Side-chain swaps in a minibinder for coatomer subunit zeta

The target is coatomer subunit zeta from green plants (Viridiplantae).

Target sequence: MTEIVDPTIPVVKNMLLLDAEGKRVAVKYFTTDMTSVAAQANYEKNVFAKTARTNARGEAEITMFDDVVVVYKFLGDLMFYVTGDQDENEVVLYSVLQGFYESINLLLRNAVEKKTVLENLDLVLLAMDEIVDGGLILETDAGVVASRVTMRQDGDDSPMGADSANNPGLVTLSQAFGSIKDQVARSLLK

Starting minibinder: SESEEEITARYSYNLLIEYRDDPEVRKWLREQHKKGKPLSEELVKEELKNNPEFRKLILKLLQ

Folding the sequences together gives this model.
Amino acid sequence: MTEIVDPTIPVVKNMLLLDAEGKRVAVKYFTTDMTSVAAQANYEKNVFAKTARTNARGEAEITMFDDVVVVYKFLGDLMFYVTGDQDENEVVLYSVLQGFYESINLLLRNAVEKKTVLENLDLVLLAMDEIVDGGLILETDAGVVASRVTMRQDGDDSPMGADSANNPGLVTLSQAFGSIKDQVARSLLK
Amino acid sequence: SESEEEITARYSYNLLIEYRDDPEVRKWLREQHKKGKPLSEELVKEELKNNPEFRKLILKLLQ
Repeated sequence: MTEIVDPTIPVVKNMLLLDAEGKRVAVKYFTTDMTSVAAQANYEKNVFAKTARTNARGEAEITMFDDVVVVYKFLGDLMFYVTGDQDENEVVLYSVLQGFYESINLLLRNAVEKKTVLENLDLVLLAMDEIVDGGLILETDAGVVASRVTMRQDGDDSPMGADSANNPGLVTLSQAFGSIKDQVARSLLK
Repeated sequence: SESEEEITARYSYNLLIEYRDDPEVRKWLREQHKKGKPLSEELVKEELKNNPEFRKLILKLLQ
């Protein structure tokens, strides 16, 4: 018996980008019960069937079925989905959904459609990785996500992450990081 | 002119992103998400102010 809690317990079960016919364009699954292709295909079919006739082009919509909650939005010929457990707080799922479509919209210069996504699938998949990692939410600000994807595409992997590379508050890297680290440590130990 | 609290929050936020695979970081993130609180500098600022165990976590990451 172990008392260590599995850190992979997900807030987000999956992120899906489907086309207007319900076919996958880009997907990420984060739970162990969804590792099989058959399970994924069945879920994609079911979520599409339950959502395709709704008017999710204005505001994002929510639905619940089985033991999940799904927030979703349609943009052009694409359908964006974020799934969590039925007990999850919907506010965080909406934040993920918003970050998902807005960051891709920024990266693709407002040309979000199936053709453009497929031509830039590497950027889309990187954006999804910057939003959710192992089912936990890292970042939902679309500008920050897009900036980090651009940095990872260029191979820039600063220890301070994307914020240090794009934040105008840094003066010099070596001096600013050392001084700020000491300041933070002193502040926390007060 | 950015306050010491804001500087501390931003630095701590960046530490959490860097150490996102750390089990204690993931546990804290999970707890905040259950409360409907996505990660942000404002959340970190509030947690640094109000949560001694979170301060200990950030101190651990500073090592």

All structures and outcomes here come from computer prediction, and none from a laboratory measurement.

What happens to binding when the starting design carries Pro38→Val? Predicted binding improves. In a binder loop, proline only grazes the target's Val92, Ser95 and Thr140, whereas valine settles against Val92 and Ile137. The branched side chain seems to suit this nonpolar patch. The binder's Lys27 also gains contact with the target's Pro7. This candidate becomes the incumbent, the design on which further swaps are made.

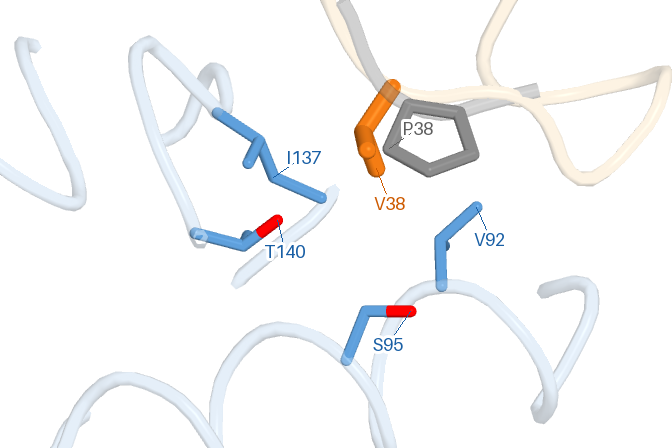
Pro38→Val, with the old side chain in gray, the new one in orange and the target's Val92, Ser95, Ile137 and Thr140 in blue. Only one of the repeated predictions is pictured each time, with dashes for its possible hydrogen bonds; a bond that most other predictions lack is treated as absent in the text.

Does Ile17→His, in the binder's first helix, help or hurt? It is predicted to help. Isoleucine merely brushes the target's Arg148. Histidine lies against Leu138, Glu139 and Arg148 and forms a hydrogen bond to Glu139, so a polar ring is plausibly the better match for these charged neighbors. The binder's Arg20 also gains a salt bridge to the target's Glu130, though its Tyr13 loses a hydrogen bond to Arg148. His17 joins Val38 in the incumbent.

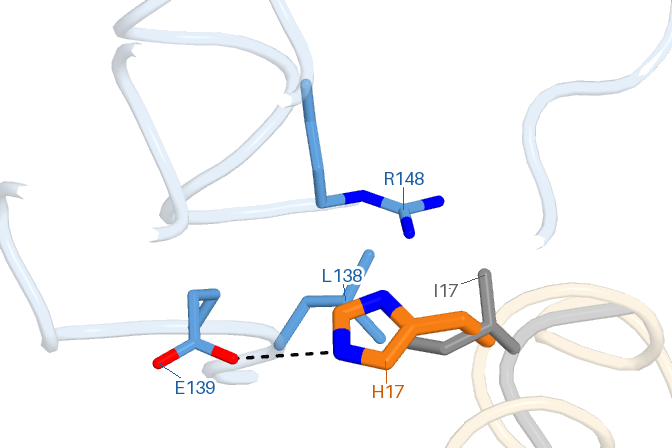
Ile17→His beside the target's Leu138, Glu139 and Arg148.

Does the candidate with Leu59→Ile bind less or more avidly than the incumbent? About equally, by prediction. From the binder's fourth helix, either side chain rests on the target's Leu188 and Leu189, which apparently accept both shapes of hydrocarbon. Leu59 stays.

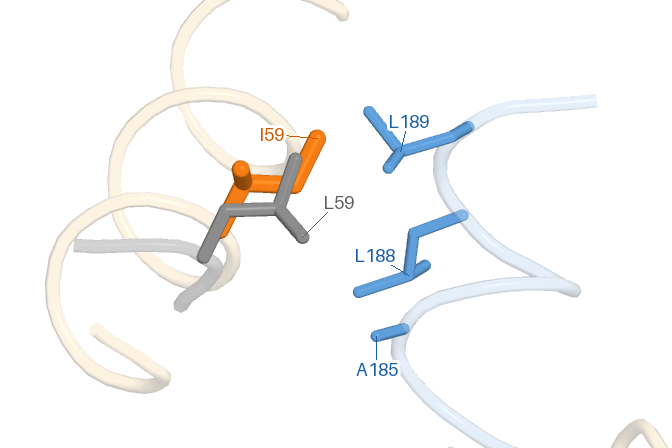
Leu59→Ile with the target's Ala185, Leu188 and Leu189.

What does His33→Phe, in the binder's second helix, do to binding? Predicted binding deteriorates sharply. Both rings contact the target's Val11, Leu136 and Ile137, but only histidine can hydrogen-bond to the backbone of Ile137. The binder's Arg30 also loses its bond to the backbone of the target's Ile9. Nonpolar as the surroundings look, the site seems to need a polar partner for the Ile137 backbone. The swap is dropped.

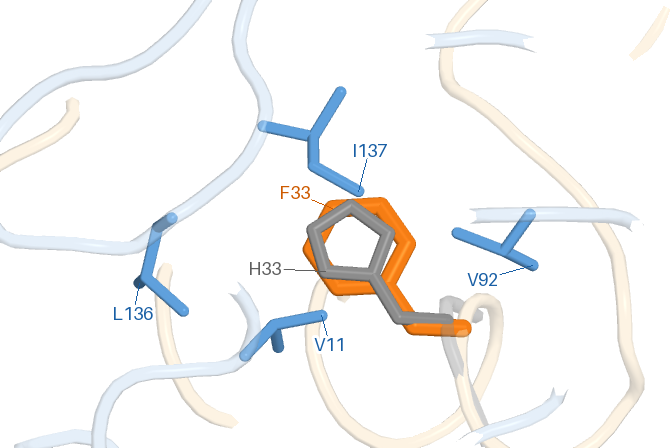
His33→Phe among the target's Val11, Val92, Leu136 and Ile137.

Is Thr8→Ile, in the binder's first helix, a help or a hindrance? Neither, in the model. Threonine touches the target's Val184 and Leu188, and isoleucine keeps only Val184. The greasier side chain finds no new partner, and the incumbent keeps threonine.

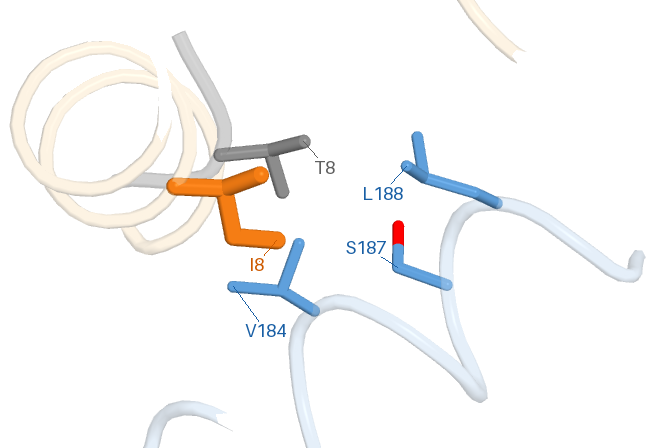
Thr8→Ile near the target's Val184, Ser187 and Leu188.

With Leu29→Lys, is the target held less or more avidly? Far less avidly, the prediction says. Leucine, in the binder's second helix, makes only glancing contact with the target's Ile137, and the lysine candidate cannot be placed reliably on the target. So light a contact does not explain the loss. Perhaps a charge here disturbs the binder's own packing or sits badly by the nonpolar target surface. Leu29 is retained.

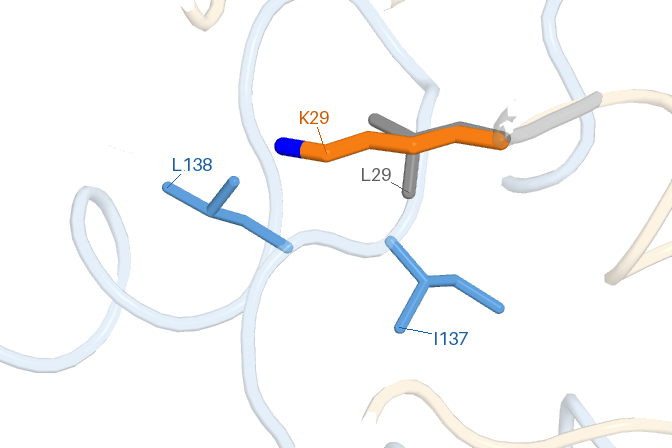
Leu29→Lys, laid onto the incumbent's pose, by the target's Ile137 and Leu138.

How does binding respond to Arg26→Pro? It is expected to deteriorate greatly. From the binder's second helix, arginine donates hydrogen bonds to the backbone of the target's Asp133 and Gly134 and leans on Leu136. Proline keeps only the Leu136 contact, and the binder's Arg20 loses its salt bridge to Glu130. The missing polar bonds are a likely cause, and proline may strain the helix too. The incumbent stands.

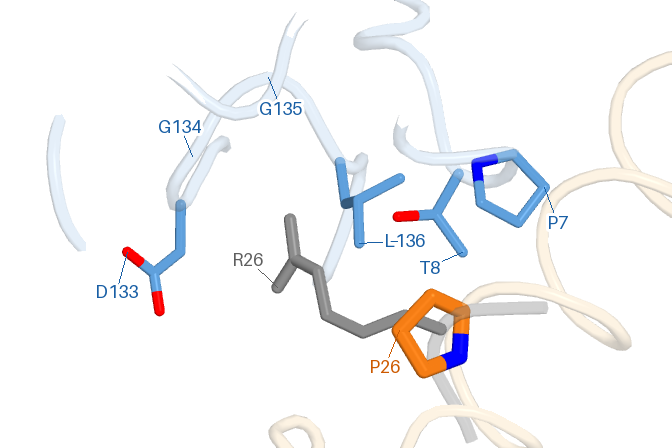
Arg26→Pro near the target's Asp133, Gly134 and Leu136.

Does Tyr11→Phe help or hurt? Neither, as computed. Both rings reach from the binder's first helix to the target's Ile180, Lys181 and Val184. This suggests that the ring does the work and the hydroxyl is dispensable. Tyr11 remains.

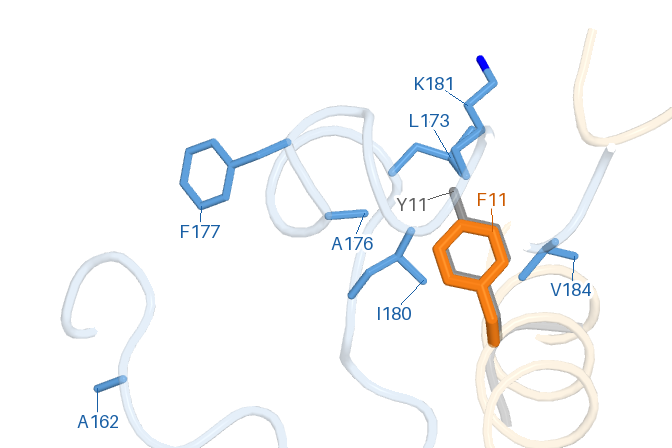
Tyr11→Phe with the target's Phe177, Ile180, Lys181 and Val184.

Does the His33→Asn candidate bind less or more avidly than the incumbent? More avidly, by prediction. Asparagine gives up the target's Leu136 but still touches Val11 and Ile137, and its amide preserves the hydrogen bond to the Ile137 backbone that phenylalanine could not make. Nearby, the binder's Arg26 gains a salt bridge to Asp133 and its Leu29 reaches Leu138, while its Arg30 loses a salt bridge to Glu88. A smaller side chain that keeps the bond may let this helix seat better. Asn33 is carried forward with His17 and Val38.

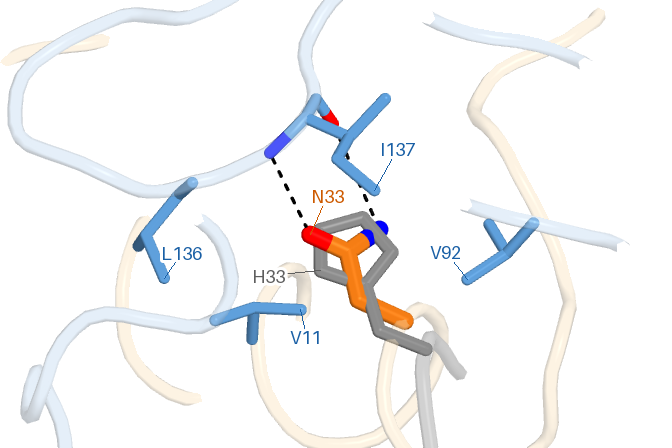
His33→Asn among the target's Val11, Val92, Leu136 and Ile137.

What happens when the binder carries Glu4→Pro? Modelled binding stays about level. Glutamate rests on the target's Ser187, while proline just skims Gln183. The position lies at the start of the first helix, where proline is usually tolerated, and it appears to contribute little. The swap is not kept.

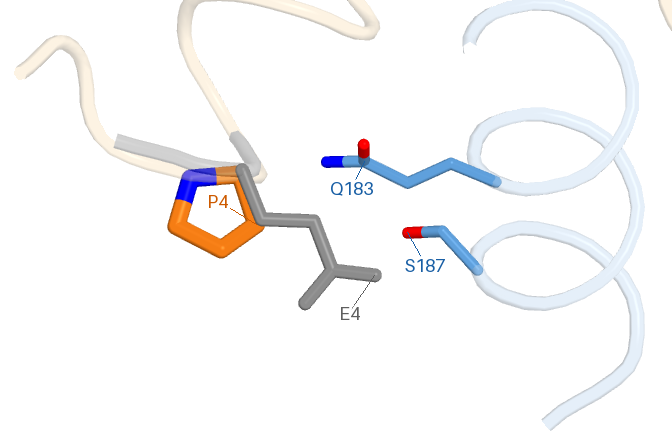
Glu4→Pro near the target's Gln183 and Ser187.

Does Leu62→Asp, in the binder's fourth helix, help or hurt? It is predicted to hurt badly. Leucine nestles against the target's Lys181, Val184 and Ala185, with a backbone hydrogen bond to Lys181. Aspartate loses that bond and scarcely reaches Lys181 and Val184, forming no salt bridge despite the nearby lysine. A short, charged side chain is probably a poor cover for this largely nonpolar face. Farther off, the binder's His17 and Arg26 lose their respective hydrogen bond to Glu139 and salt bridge to Asp133. Leu62 stays.

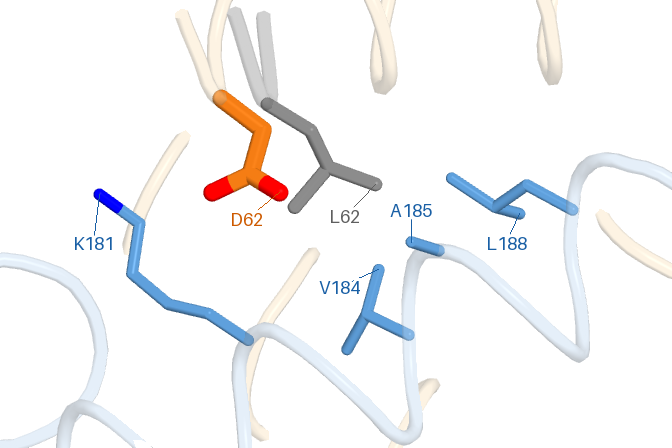
Leu62→Asp with the target's Lys181, Val184, Ala185 and Leu188.

Is the target bound less or more avidly with Leu62→Phe? About as avidly, in the model. Phenylalanine keeps contact with the target's Lys181 and Val184 and trades Ala185 for Leu188. Like aspartate, it lacks the backbone hydrogen bond, which suggests that nonpolar bulk matters more here than that bond does. The incumbent is unchanged.

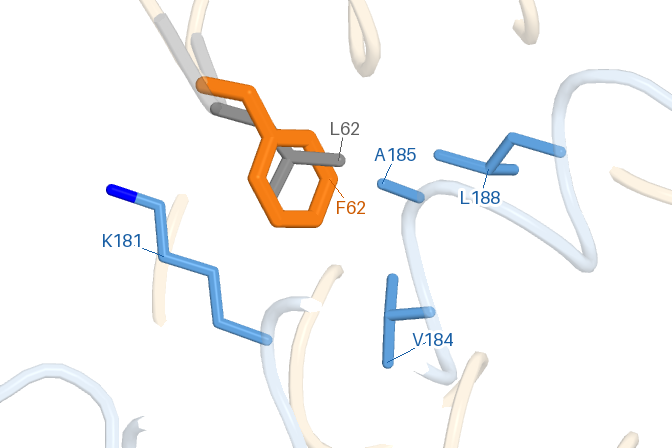
Leu62→Phe with the target's Lys181, Val184, Ala185 and Leu188.

What becomes of binding with Leu39→Met? It is predicted to hold roughly steady. Both side chains extend from a binder loop onto the target's Leu138, and methionine seems an adequate nonpolar substitute. New contacts from the binder's Leu29 to Ile137 and its Arg30 to Pro7 bring no clear advantage, so Leu39 remains.

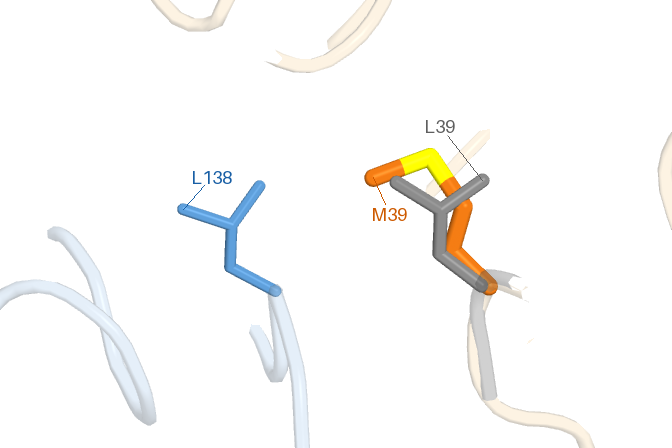
Leu39→Met beside the target's Leu138.

Does Arg20→Tyr, in the loop after the binder's first helix, help or hurt? It hurts a great deal, by prediction. Arginine forms salt bridges with the target's Glu130 and Asp133 and touches Leu138, though it lies near the like charges of Arg148 and Arg152. Tyrosine removes that repulsion, keeps Leu138 and hydrogen-bonds to Asp133, but cannot form salt bridges. The binder's Arg26 and Asn33 also lose their bonds to the backbone of Gly134 and Ile137, respectively. Pairing with the acids appears to be worth more than the repulsion costs. Arg20 is kept.

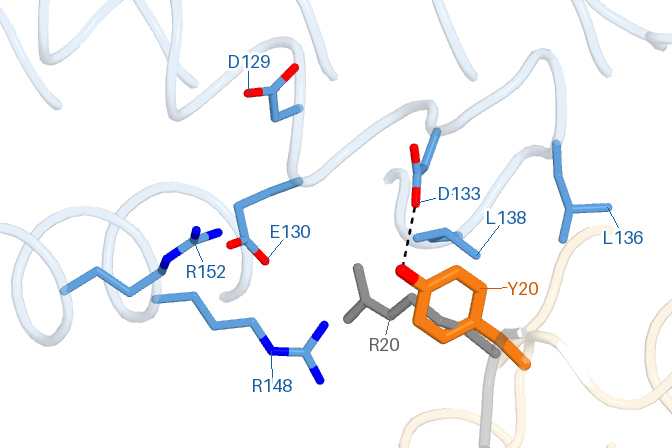
Arg20→Tyr among the target's Glu130, Asp133, Leu138, Arg148 and Arg152.

Does the Arg26→Tyr candidate bind less or more avidly? Much less avidly, as modelled. The incumbent's arginine has both a salt bridge to the target's Asp133 and hydrogen bonds to the backbone of Asp133 and Gly134. Tyrosine yields no trustworthy pose, so its contacts cannot be read, but a neutral ring is unlikely to reproduce that network. The swap is set aside.

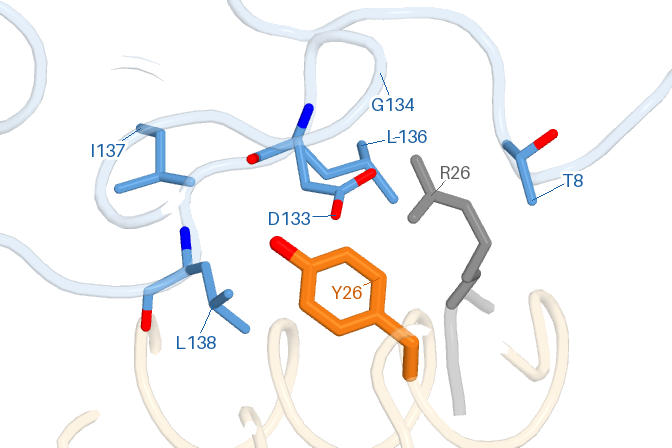
Arg26→Tyr, laid onto the incumbent's pose, near the target's Asp133, Gly134 and Leu136.

What effect does Arg26→Val have on binding? Predicted binding falls steeply. Valine touches the target's Pro7 and Leu136 but makes none of arginine's polar bonds, and the binder's His17 loses its hydrogen bond to Glu139. Since valine and tyrosine fare poorly as well as proline, helix strain from proline cannot be the whole story. The common loss is arginine's long, positively charged hydrogen-bond donor. The incumbent keeps Arg26.

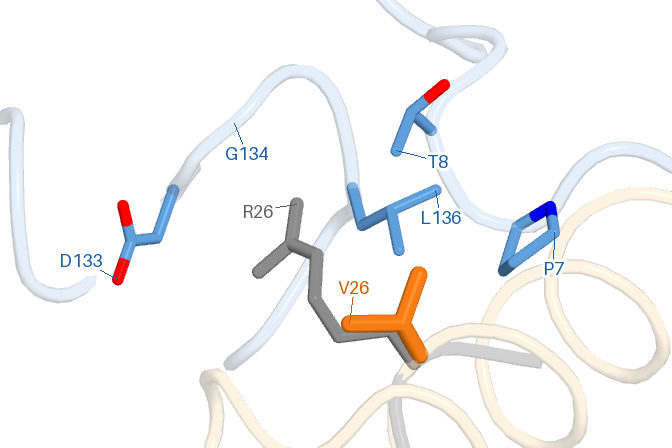
Arg26→Val near the target's Pro7, Asp133, Gly134 and Leu136.

Does Ile58→Phe, in the binder's fourth helix, help or hurt? It is expected to hurt. Isoleucine rests on the target's Leu188, whereas phenylalanine finds no lasting contact, and the binder's Thr8 loses Leu188 as well. The larger ring may fit poorly where the binder's first and fourth helices meet the target. Ile58 stays.

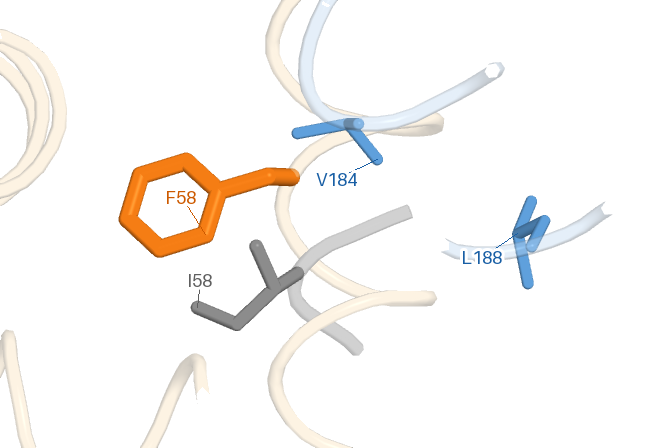
Ile58→Phe near the target's Val184 and Leu188.

The best design overall carries Pro38→Val, Ile17→His and His33→Asn. It is predicted to bind far better than the starting design, and its interface is modelled with confidence.

Final sequence: SESEEEITARYSYNLLHEYRDDPEVRKWLREQNKKGKVLSEELVKEELKNNPEFRKLILKLLQ

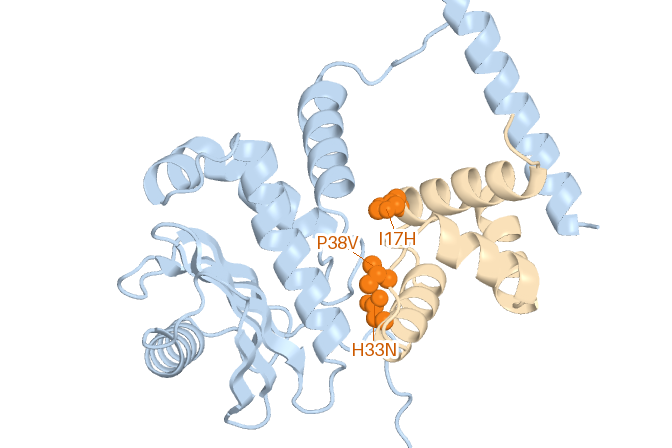
The final complex, with the target in pale blue, the binder in pale orange and the side chains that differ from the start as orange spheres.

Along the target's stretch from Glu130 to Thr140, the predictions favor well-placed polar groups. They favor arginine at binder position 20 for Glu130 and Asp133, and arginine at 26 for Asp133 and the backbone of Asp133 and Gly134. Position 17 does better with histidine, which bonds to Glu139, and position 33 with a compact hydrogen-bonding residue such as asparagine facing the Ile137 backbone. Around these, nonpolar side chains cover the target's Leu136, Ile137 and Leu138: leucine at 29, valine at 38, and leucine or methionine at 39.

On the target's helical face from Ile180 to Leu189, the predictions favor nonpolar packing and allow more latitude: tyrosine or phenylalanine at binder position 11, isoleucine at 58, leucine or isoleucine at 59, and leucine or phenylalanine at 62. The swaps at 4 and 8 make little predicted difference. The modelled results argue against replacing the arginines at 20 or 26 with neutral residues, placing phenylalanine at 33 or 58, and introducing lysine at 29 or aspartate at 62.